How do you cover a patch of greasy side chains when hydroxyl groups and charges lie scattered among them? That is the problem posed by this site on a STAS/SEC14 domain-containing protein from Rufibacter, where two helical stretches mix leucine, proline and cysteine with serine, threonine and arginine.

The target sequence is: MKQDTILLQHTALYEITLHTLDQILKLNWVKPPSTADYRSGTLLFLDMIRQYNIKKIMSDNTHRGYPSPLELLWLSHRIIPVLCQTEVQQLAVVVPQDPNHARTLECCLMTSEVCYELQFFYTAADALDWLRKTPSHFNGKAVA

The starting design, a 90-residue minibinder, is: SRKERVRIILAELDNATNPFLKAVFVLHLLAAVSKPLDLDFDFDAISIDEDELSDDYVDVYQYNEDDGSEKKYTFSIEDVKRKFRKFLKQ

Co-folded model of the target and the binder:
Amino acid sequence: MKQDTILLQHTALYEITLHTLDQILKLNWVKPPSTADYRSGTLLFLDMIRQYNIKKIMSDNTHRGYPSPLELLWLSHRIIPVLCQTEVQQLAVVVPQDPNHARTLECCLMTSEVCYELQFFYTAADALDWLRKTPSHFNGKAVA
Amino acid sequence: SRKERVRIILAELDNATNPFLKAVFVLHLLAAVSKPLDLDFDFDAISIDEDELSDDYVDVYQYNEDDGSEKKYTFSIEDVKRKFRKFLKQ
Repeated sequence: MKQDTILLQHTALYEITLHTLDQILKLNWVKPPSTADYRSGTLLFLDMIRQYNIKKIMSDNTHRGYPSPLELLWLSHRIIPVLCQTEVQQLAVVVPQDPNHARTLECCLMTSEVCYELQFFYTAADALDWLRKTPSHFNGKAVA
Repeated sequence: SRKERVRIILAELDNATNPFLKAVFVLHLLAAVSKPLDLDFDFDAISIDEDELSDDYVDVYQYNEDDGSEKKYTFSIEDVKRKFRKFLKQ
């Protein structure tokens, strides 16, 4: 896997990487963002999901910090449901280190209307394992 | 369903132990069904003061970019619970 990732976007606050063999798109928050930066980074992630026809995504919130109540509402009410208008089949959420924040995020997202598989993980490694257990669709017909 | 989402959020509000969580779940109730409160918020134009959160109420401010005005709505947490419990029984 070492050479199979592409850094699509890198800022001081977040990274967006594409795992090319598995076609997994990952958003990793490396520092707590402002509301404006959170929304713009999340919307860019959504644009890349559409651009690359992504079916498997990860949001890594380990270092995101504490979101405001409005950021949580925006995420759960606007973003999570709109993924149903994409090709997304699986969303793996790596929860924040703070247990109270992790529980809050989980509760908020579980109130969302979703049409895809949504699962929560304590580590990115476990999230990747879950995303990889479902075989990717063939890009074309494979002949043995 | 809408009612099942309201039921889940209302249960979380009942279990909320601090003002931050109370604000989170009140906002989620408002977004799930606005009609019980006769409100239609522009959720891109509202704010809260996280330094002034309360165990008893949630203040929501709606900014009007056109004239710079700001309207304050105060939601009693017990009143919100009562109104949404009534909604679930309909």

All structures here are predicted, and every outcome is computed from their interfaces rather than measured. Each round makes substitutions in the best design so far and is judged against it. Residues mentioned with numbers up to 50 are the binder's, and those from 66 onward are the target's.

Round 1 tries E12N+H28R. Glu12, on the binder's first helix, forms a salt bridge with target Arg103 and touches Cys107. His28, on the second helix, nestles among Leu72, Leu73 and Cys108 and hydrogen-bonds to Ser76. The variant is predicted to bind much more weakly. Asn12 reaches only Thr111, while Arg28 bonds to Thr111, Ser112 and the Cys108 backbone. These new bonds apparently cannot replace the original contacts.

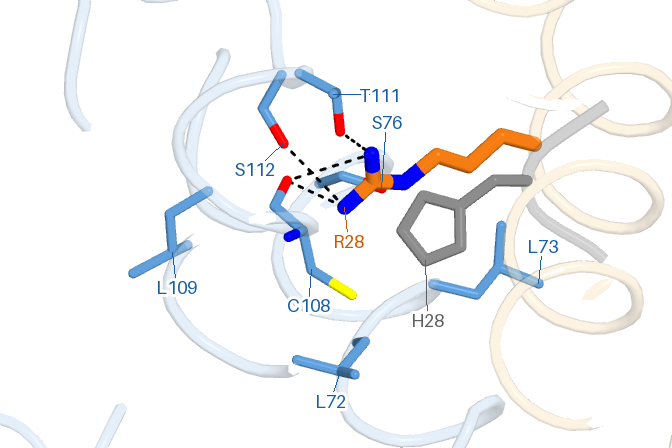
H28R near Leu72, Ser76, Cys108 and Thr111, with the old side chain gray, the new one orange and target residues blue. Only one of the repeated predictions is pictured each time, with dashes for its possible hydrogen bonds; a bond that most other predictions lack is treated as absent in the text.

Round 2 brings L21V+S47R. Leu21 on the second helix rests against target Thr104, and loop residue Ser47 grazes Leu70. Predicted binding is essentially unchanged, so the starting design stays. Val21 and Arg47 only brush those same partners, suggesting that the leucine's contact contributes little.

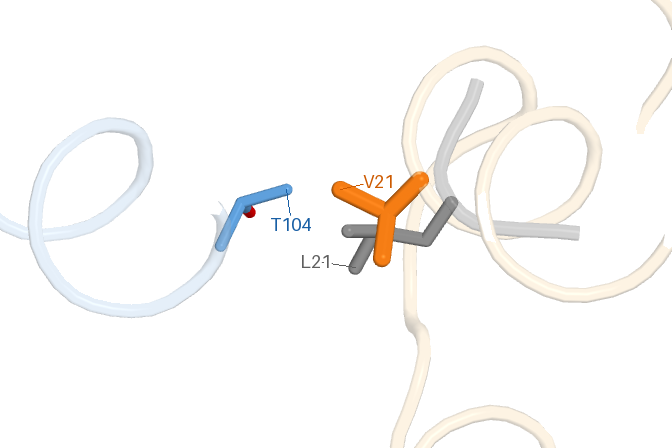
L21V beside target Thr104.

In round 3, E12A+L27Q replaces the glutamate paired with target Arg103 and a second-helix leucine covering Pro69 and Leu70. The predicted effect is strongly negative. No reliable bound arrangement emerges, so there are no new contacts to read. Removing a salt bridge and a hydrophobic contact together may be too costly.

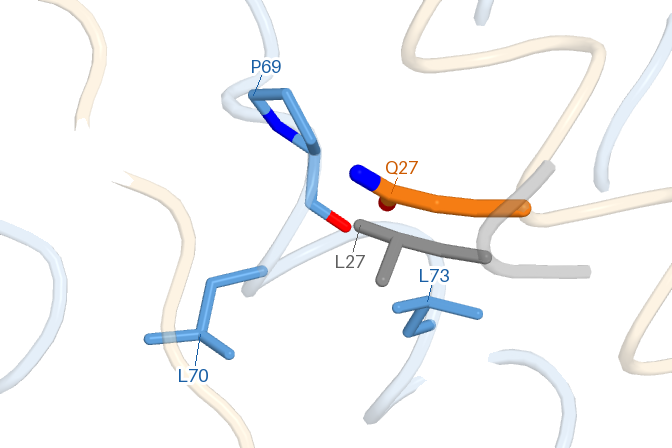
L27Q with target Pro69, Leu70 and Leu73.

Round 4, H28Q+A31L, changes the histidine bonded to target Ser76 and, a turn further along, the alanine touching His77. It scores far below the starting design. Gln28 bonds to Thr111 and the Cys108 backbone, much as arginine did. Leu31 reaches Leu73 and His77, while Leu27 trades Pro69 and Leu70 for Leu73. Losing the histidine's fit is a plausible cause.

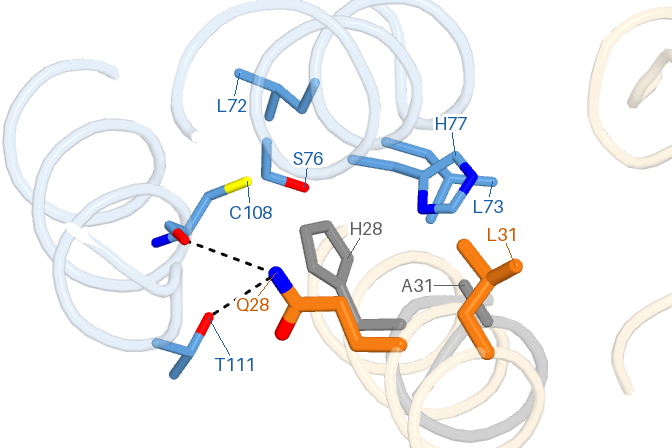
H28Q+A31L among target Leu73, Ser76, His77, Cys108 and Thr111.

Round 5 tests L21Q+V24T on the second helix, where Leu21 meets target Thr104 and Val24 meets Pro69 and Leu72. This design is predicted to bind more tightly, and both substitutions carry forward. Gln21 hydrogen-bonds to Thr104, and Thr24 keeps valine's partners while adding Thr104. Binder Phe25 also reaches Thr104, and Glu50 bonds to Ser68. Giving the target's hydroxyl groups polar partners probably helps.

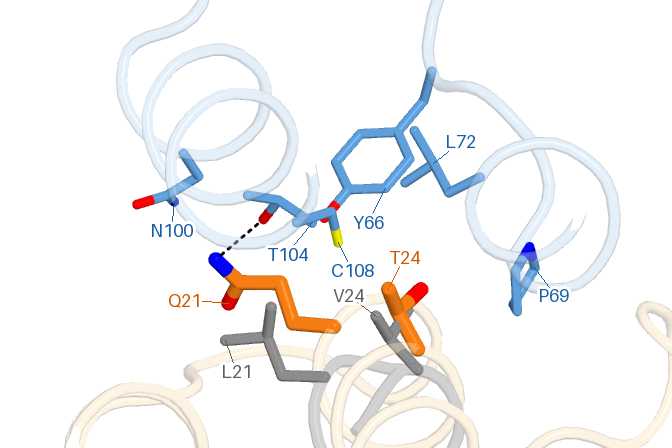
L21Q+V24T near target Pro69, Leu72 and Thr104.

With L27A+A31G, round 6 trims binder Leu27, now lying against target Pro69, and Ala31, against His77. The pair is predicted to destabilize the complex greatly. Ala27 only skims Leu73, and although the Gly31 backbone bonds to His77, His28 loses its bond to Ser76. Less hydrophobic cover and a more flexible helix could both contribute.

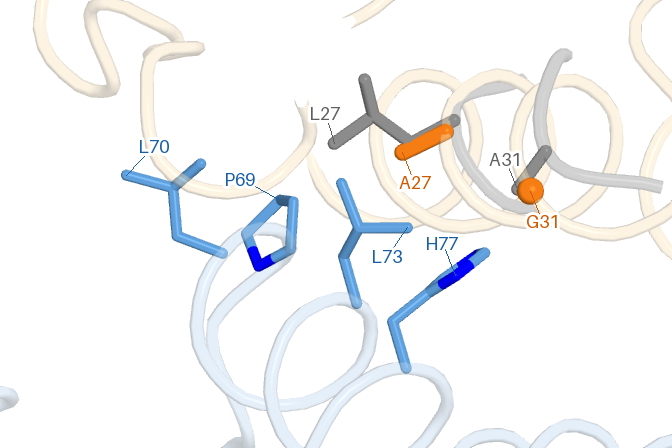
L27A+A31G opposite target Pro69, Leu70, Leu73 and His77.

Round 7 makes I8V+A31Q. First-helix Ile8 touches target Thr111, and Ala31 touches His77. The result is expected to be a weaker binder. Val8 retains Thr111, while Gln31 contacts Leu73 and His77 and hydrogen-bonds to the latter. The contacts do not explain the decline, though partly burying an amide may carry a cost.

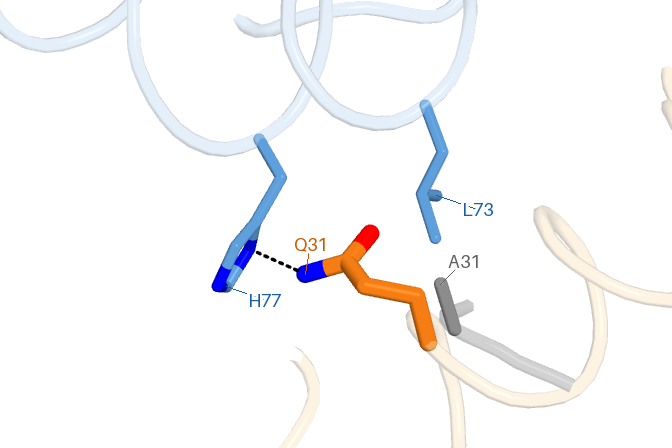
A31Q beside target Leu73 and His77.

Round 8 exchanges two phenylalanines through F20D+F43L. Phe20 on the second helix lies against target Tyr66 and Pro69, and Phe43 in the loop against Leu73. The predicted effect is positive, making this the best design so far. Asp20 keeps Tyr66, Leu43 moves to His77, Leu27 picks up Leu73, and Glu50 bonds to the Leu70 backbone. Shedding bulk may let neighbors settle, but neither substitution can be credited alone.

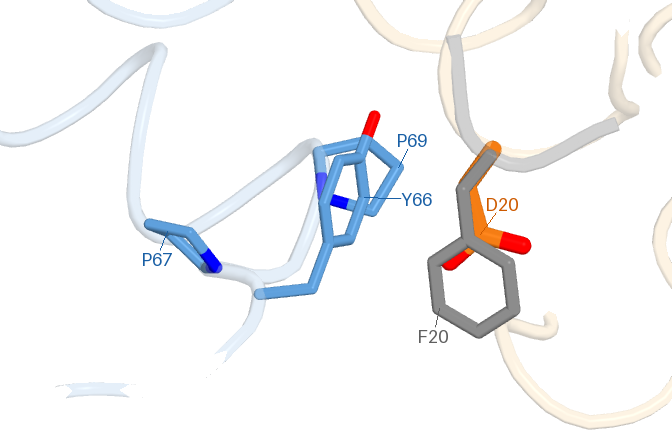
F20D near target Tyr66, Pro67 and Pro69.

Round 9 turns to T24L+F25S on the second helix. Thr24 contacts target Pro69 and Leu72, while Phe25 covers Thr104 and Cys107. The variant scores far below the best design so far. Leu24 adds Cys108, but Ser25 finds no lasting partner and Gln21 loses its bond to Thr104. The missing ring, crowding at position 24, or both could be responsible.

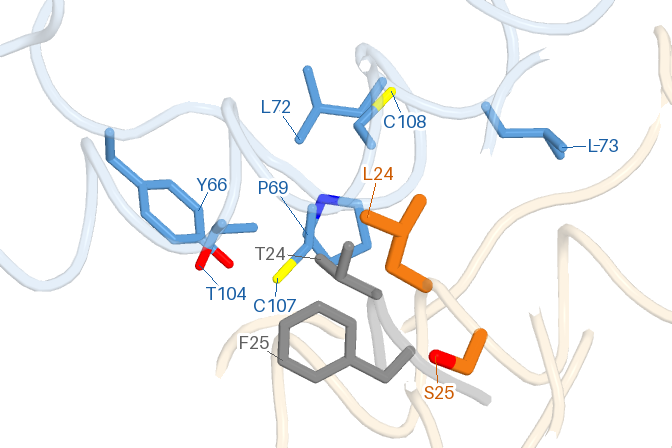
T24L+F25S with target Pro69, Leu72, Thr104, Cys107 and Cys108.

In round 10, I8F+T24F puts rings where Ile8 meets target Thr111 and Thr24 meets Pro69 and Leu72. It is predicted to bind far more weakly. Phe8 keeps Thr111, and Phe24 adds Thr104, Cys107 and Cys108. Yet Gln21 loses its hydrogen bond and His28 leaves Leu72, suggesting that a large residue at 24 gains contacts at its neighbors' expense.

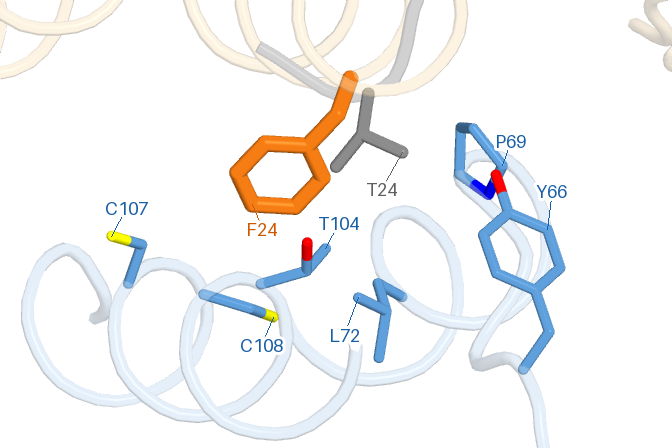
T24F among target Pro69, Leu72, Thr104, Cys107 and Cys108.

Round 11, Q21L+H28V, replaces the binder's hydrogen-bonding partners for target Thr104 and Ser76. His28 also touches Leu72, Leu73, His77 and Cys108. A much weaker binder is expected. Leu21 leans on Thr104 without bonding, and Val28 merely grazes Thr111. Valine seems too short to fill the histidine's space, and its side chain cannot hydrogen-bond.

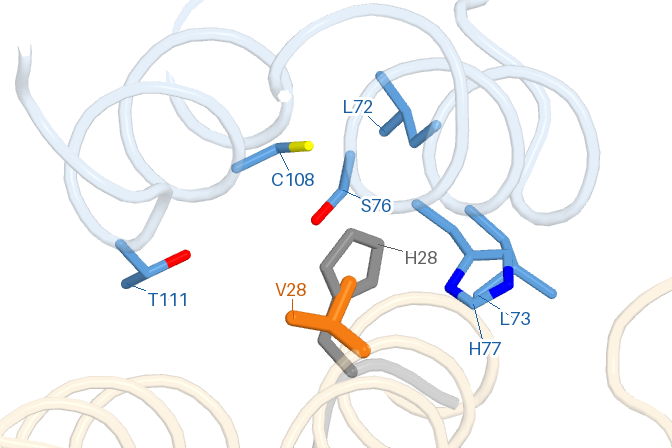
H28V near target Leu72, Leu73, Ser76, Cys108 and Thr111.

Round 12 applies A23E+T24M to second-helix neighbors that both touch target Pro69, with Thr24 also meeting Leu72. The change is predicted to destabilize the complex severely. The binder's placement is too uncertain to assign contacts, but two longer side chains may not fit so close to the proline.

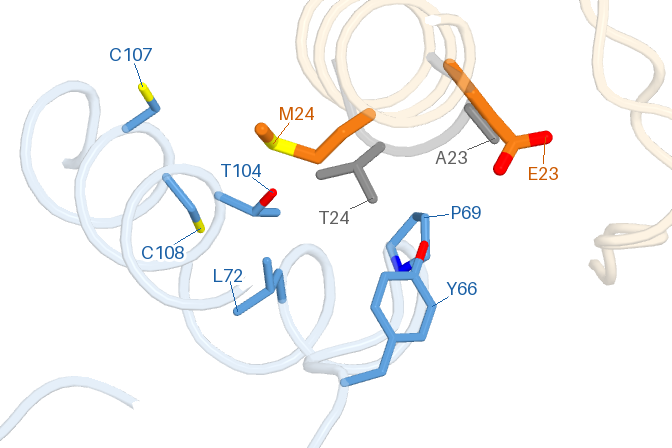
A23E+T24M around target Tyr66, Pro69 and Leu72.

Round 13 tries R5Y+L27T. First-helix Arg5 touches target Thr111 and forms a salt bridge with Glu113, while Leu27 spans Pro69 and Leu73. The predicted effect is large and negative. Tyr5 keeps only Thr111, Thr27 hardly reaches either partner, and Gln21 loses its bond to Thr104. The arginine's charge and the leucine's reach may both matter.

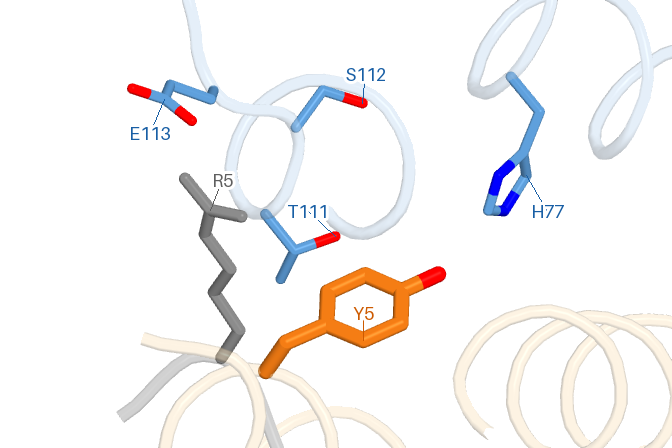
R5Y with target Thr111, Ser112 and Glu113.

Round 14 combines I8V+E50D. Ile8 contacts target Thr111, while loop residue Glu50 touches Pro69 and bonds to Ser68 and the Leu70 backbone. It scores about level with the best design so far and is not kept. Val8 holds Thr111, but the shorter Asp50 loses both bonds, which therefore look dispensable. The apparent tolerance of I8V also points toward A31Q as the problem in round 7.

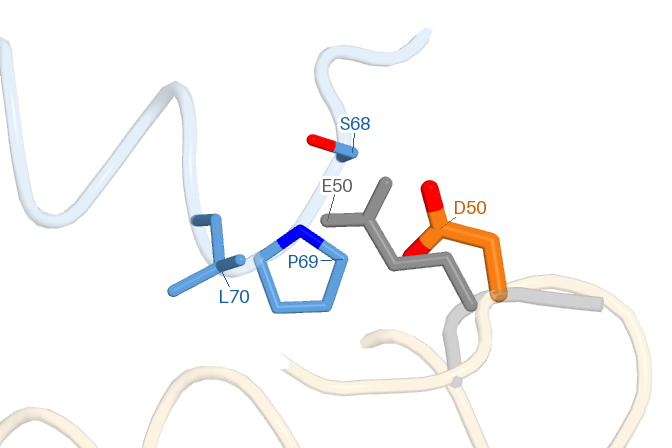
E50D beside target Ser68, Pro69 and Leu70.

In round 15, R5L+D44V changes two salt-bridging residues: Arg5, paired with target Glu113, and loop residue Asp44, paired with Arg78. The design is predicted to bind much more weakly. It has no trustworthy modelled position on the target, perhaps because these charge pairs help orient the binder.

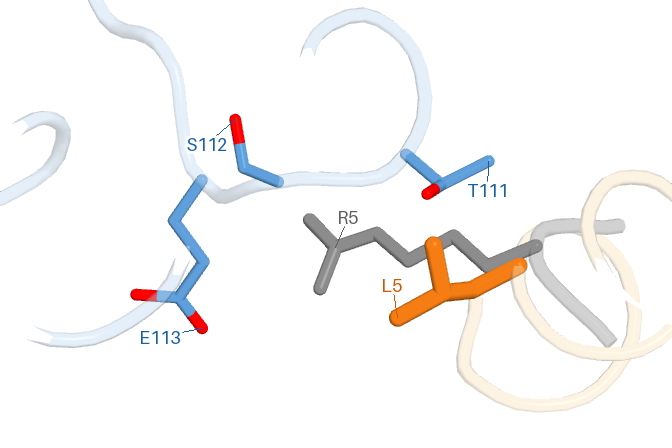
R5L, laid onto the earlier design's pose, near target Thr111, Ser112 and Glu113.

Round 16 introduces A31F+S34P. Ala31 touches target His77, while Ser34, in the following loop, has no consistent partner. The pair is predicted to stabilize the complex and is carried forward. Phe31 covers Leu73 and His77, Leu43 adds Leu73 and Arg78, and Ile46 regains Leu70. Pro34 stays off the target. The ring probably fills available space, although proline could also help by stiffening the loop.

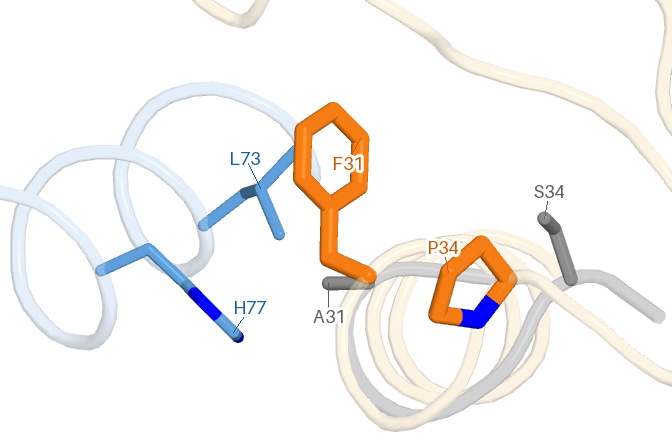
A31F+S34P with target Leu73 and His77.

Round 17 tests T24P+L43V. Thr24 sits against target Pro69 and Leu72, and Leu43 against Leu73, His77 and Arg78. It scores far below the best design so far. Pro24 swaps Leu72 for Thr104, Val43 swaps His77 for Trp74, and Gln21 loses its bond to Thr104. Proline lacks a backbone amide hydrogen and may distort the helix here.

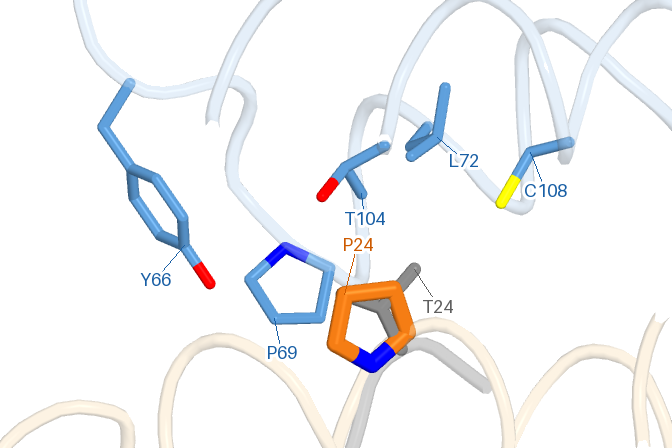
T24P near target Pro69, Leu72 and Thr104.

The best design overall comes from round 16. It carries F20D+L21Q+V24T+A31F+S34P+F43L, has a confidently modelled interface, and is predicted to bind far more tightly than the start.

Its sequence is: SRKERVRIILAELDNATNPDQKATFVLHLLFAVPKPLDLDFDLDAISIDEDELSDDYVDVYQYNEDDGSEKKYTFSIEDVKRKFRKFLKQ

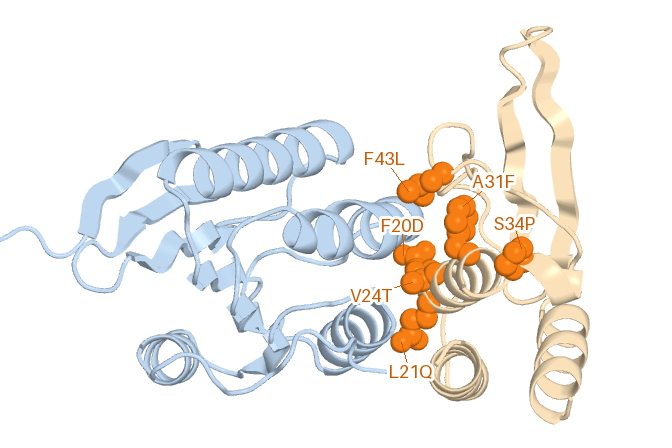
The final complex, with the target pale blue, the binder pale orange and side chains that differ from the start as orange spheres.

The predictions favor a binder whose second helix carries the interface, though paired substitutions make each positional preference an inference. They favor histidine at 28, fitting among target Leu72, Leu73 and Cys108 while bonding to Ser76, and glutamine at 21 to partner Thr104. Position 24 suits a compact residue such as threonine. Substantial hydrophobic side chains suit 25, 27 and 31, which cover Cys107, Pro69, Leu73 and His77 with support from leucine at 43.

Around that center, the predictions favor complementary charges: binder Arg5, Glu12 and Asp44 facing target Glu113, Arg103 and Arg78. Positions 8, 47 and 50 appear to allow some variation. The changes to avoid, as modelled, are removing those salt bridges, replacing His28, shrinking 25 or 27, placing glutamine at 31, and putting bulk or proline at 24, even when the new side chain gains contacts of its own.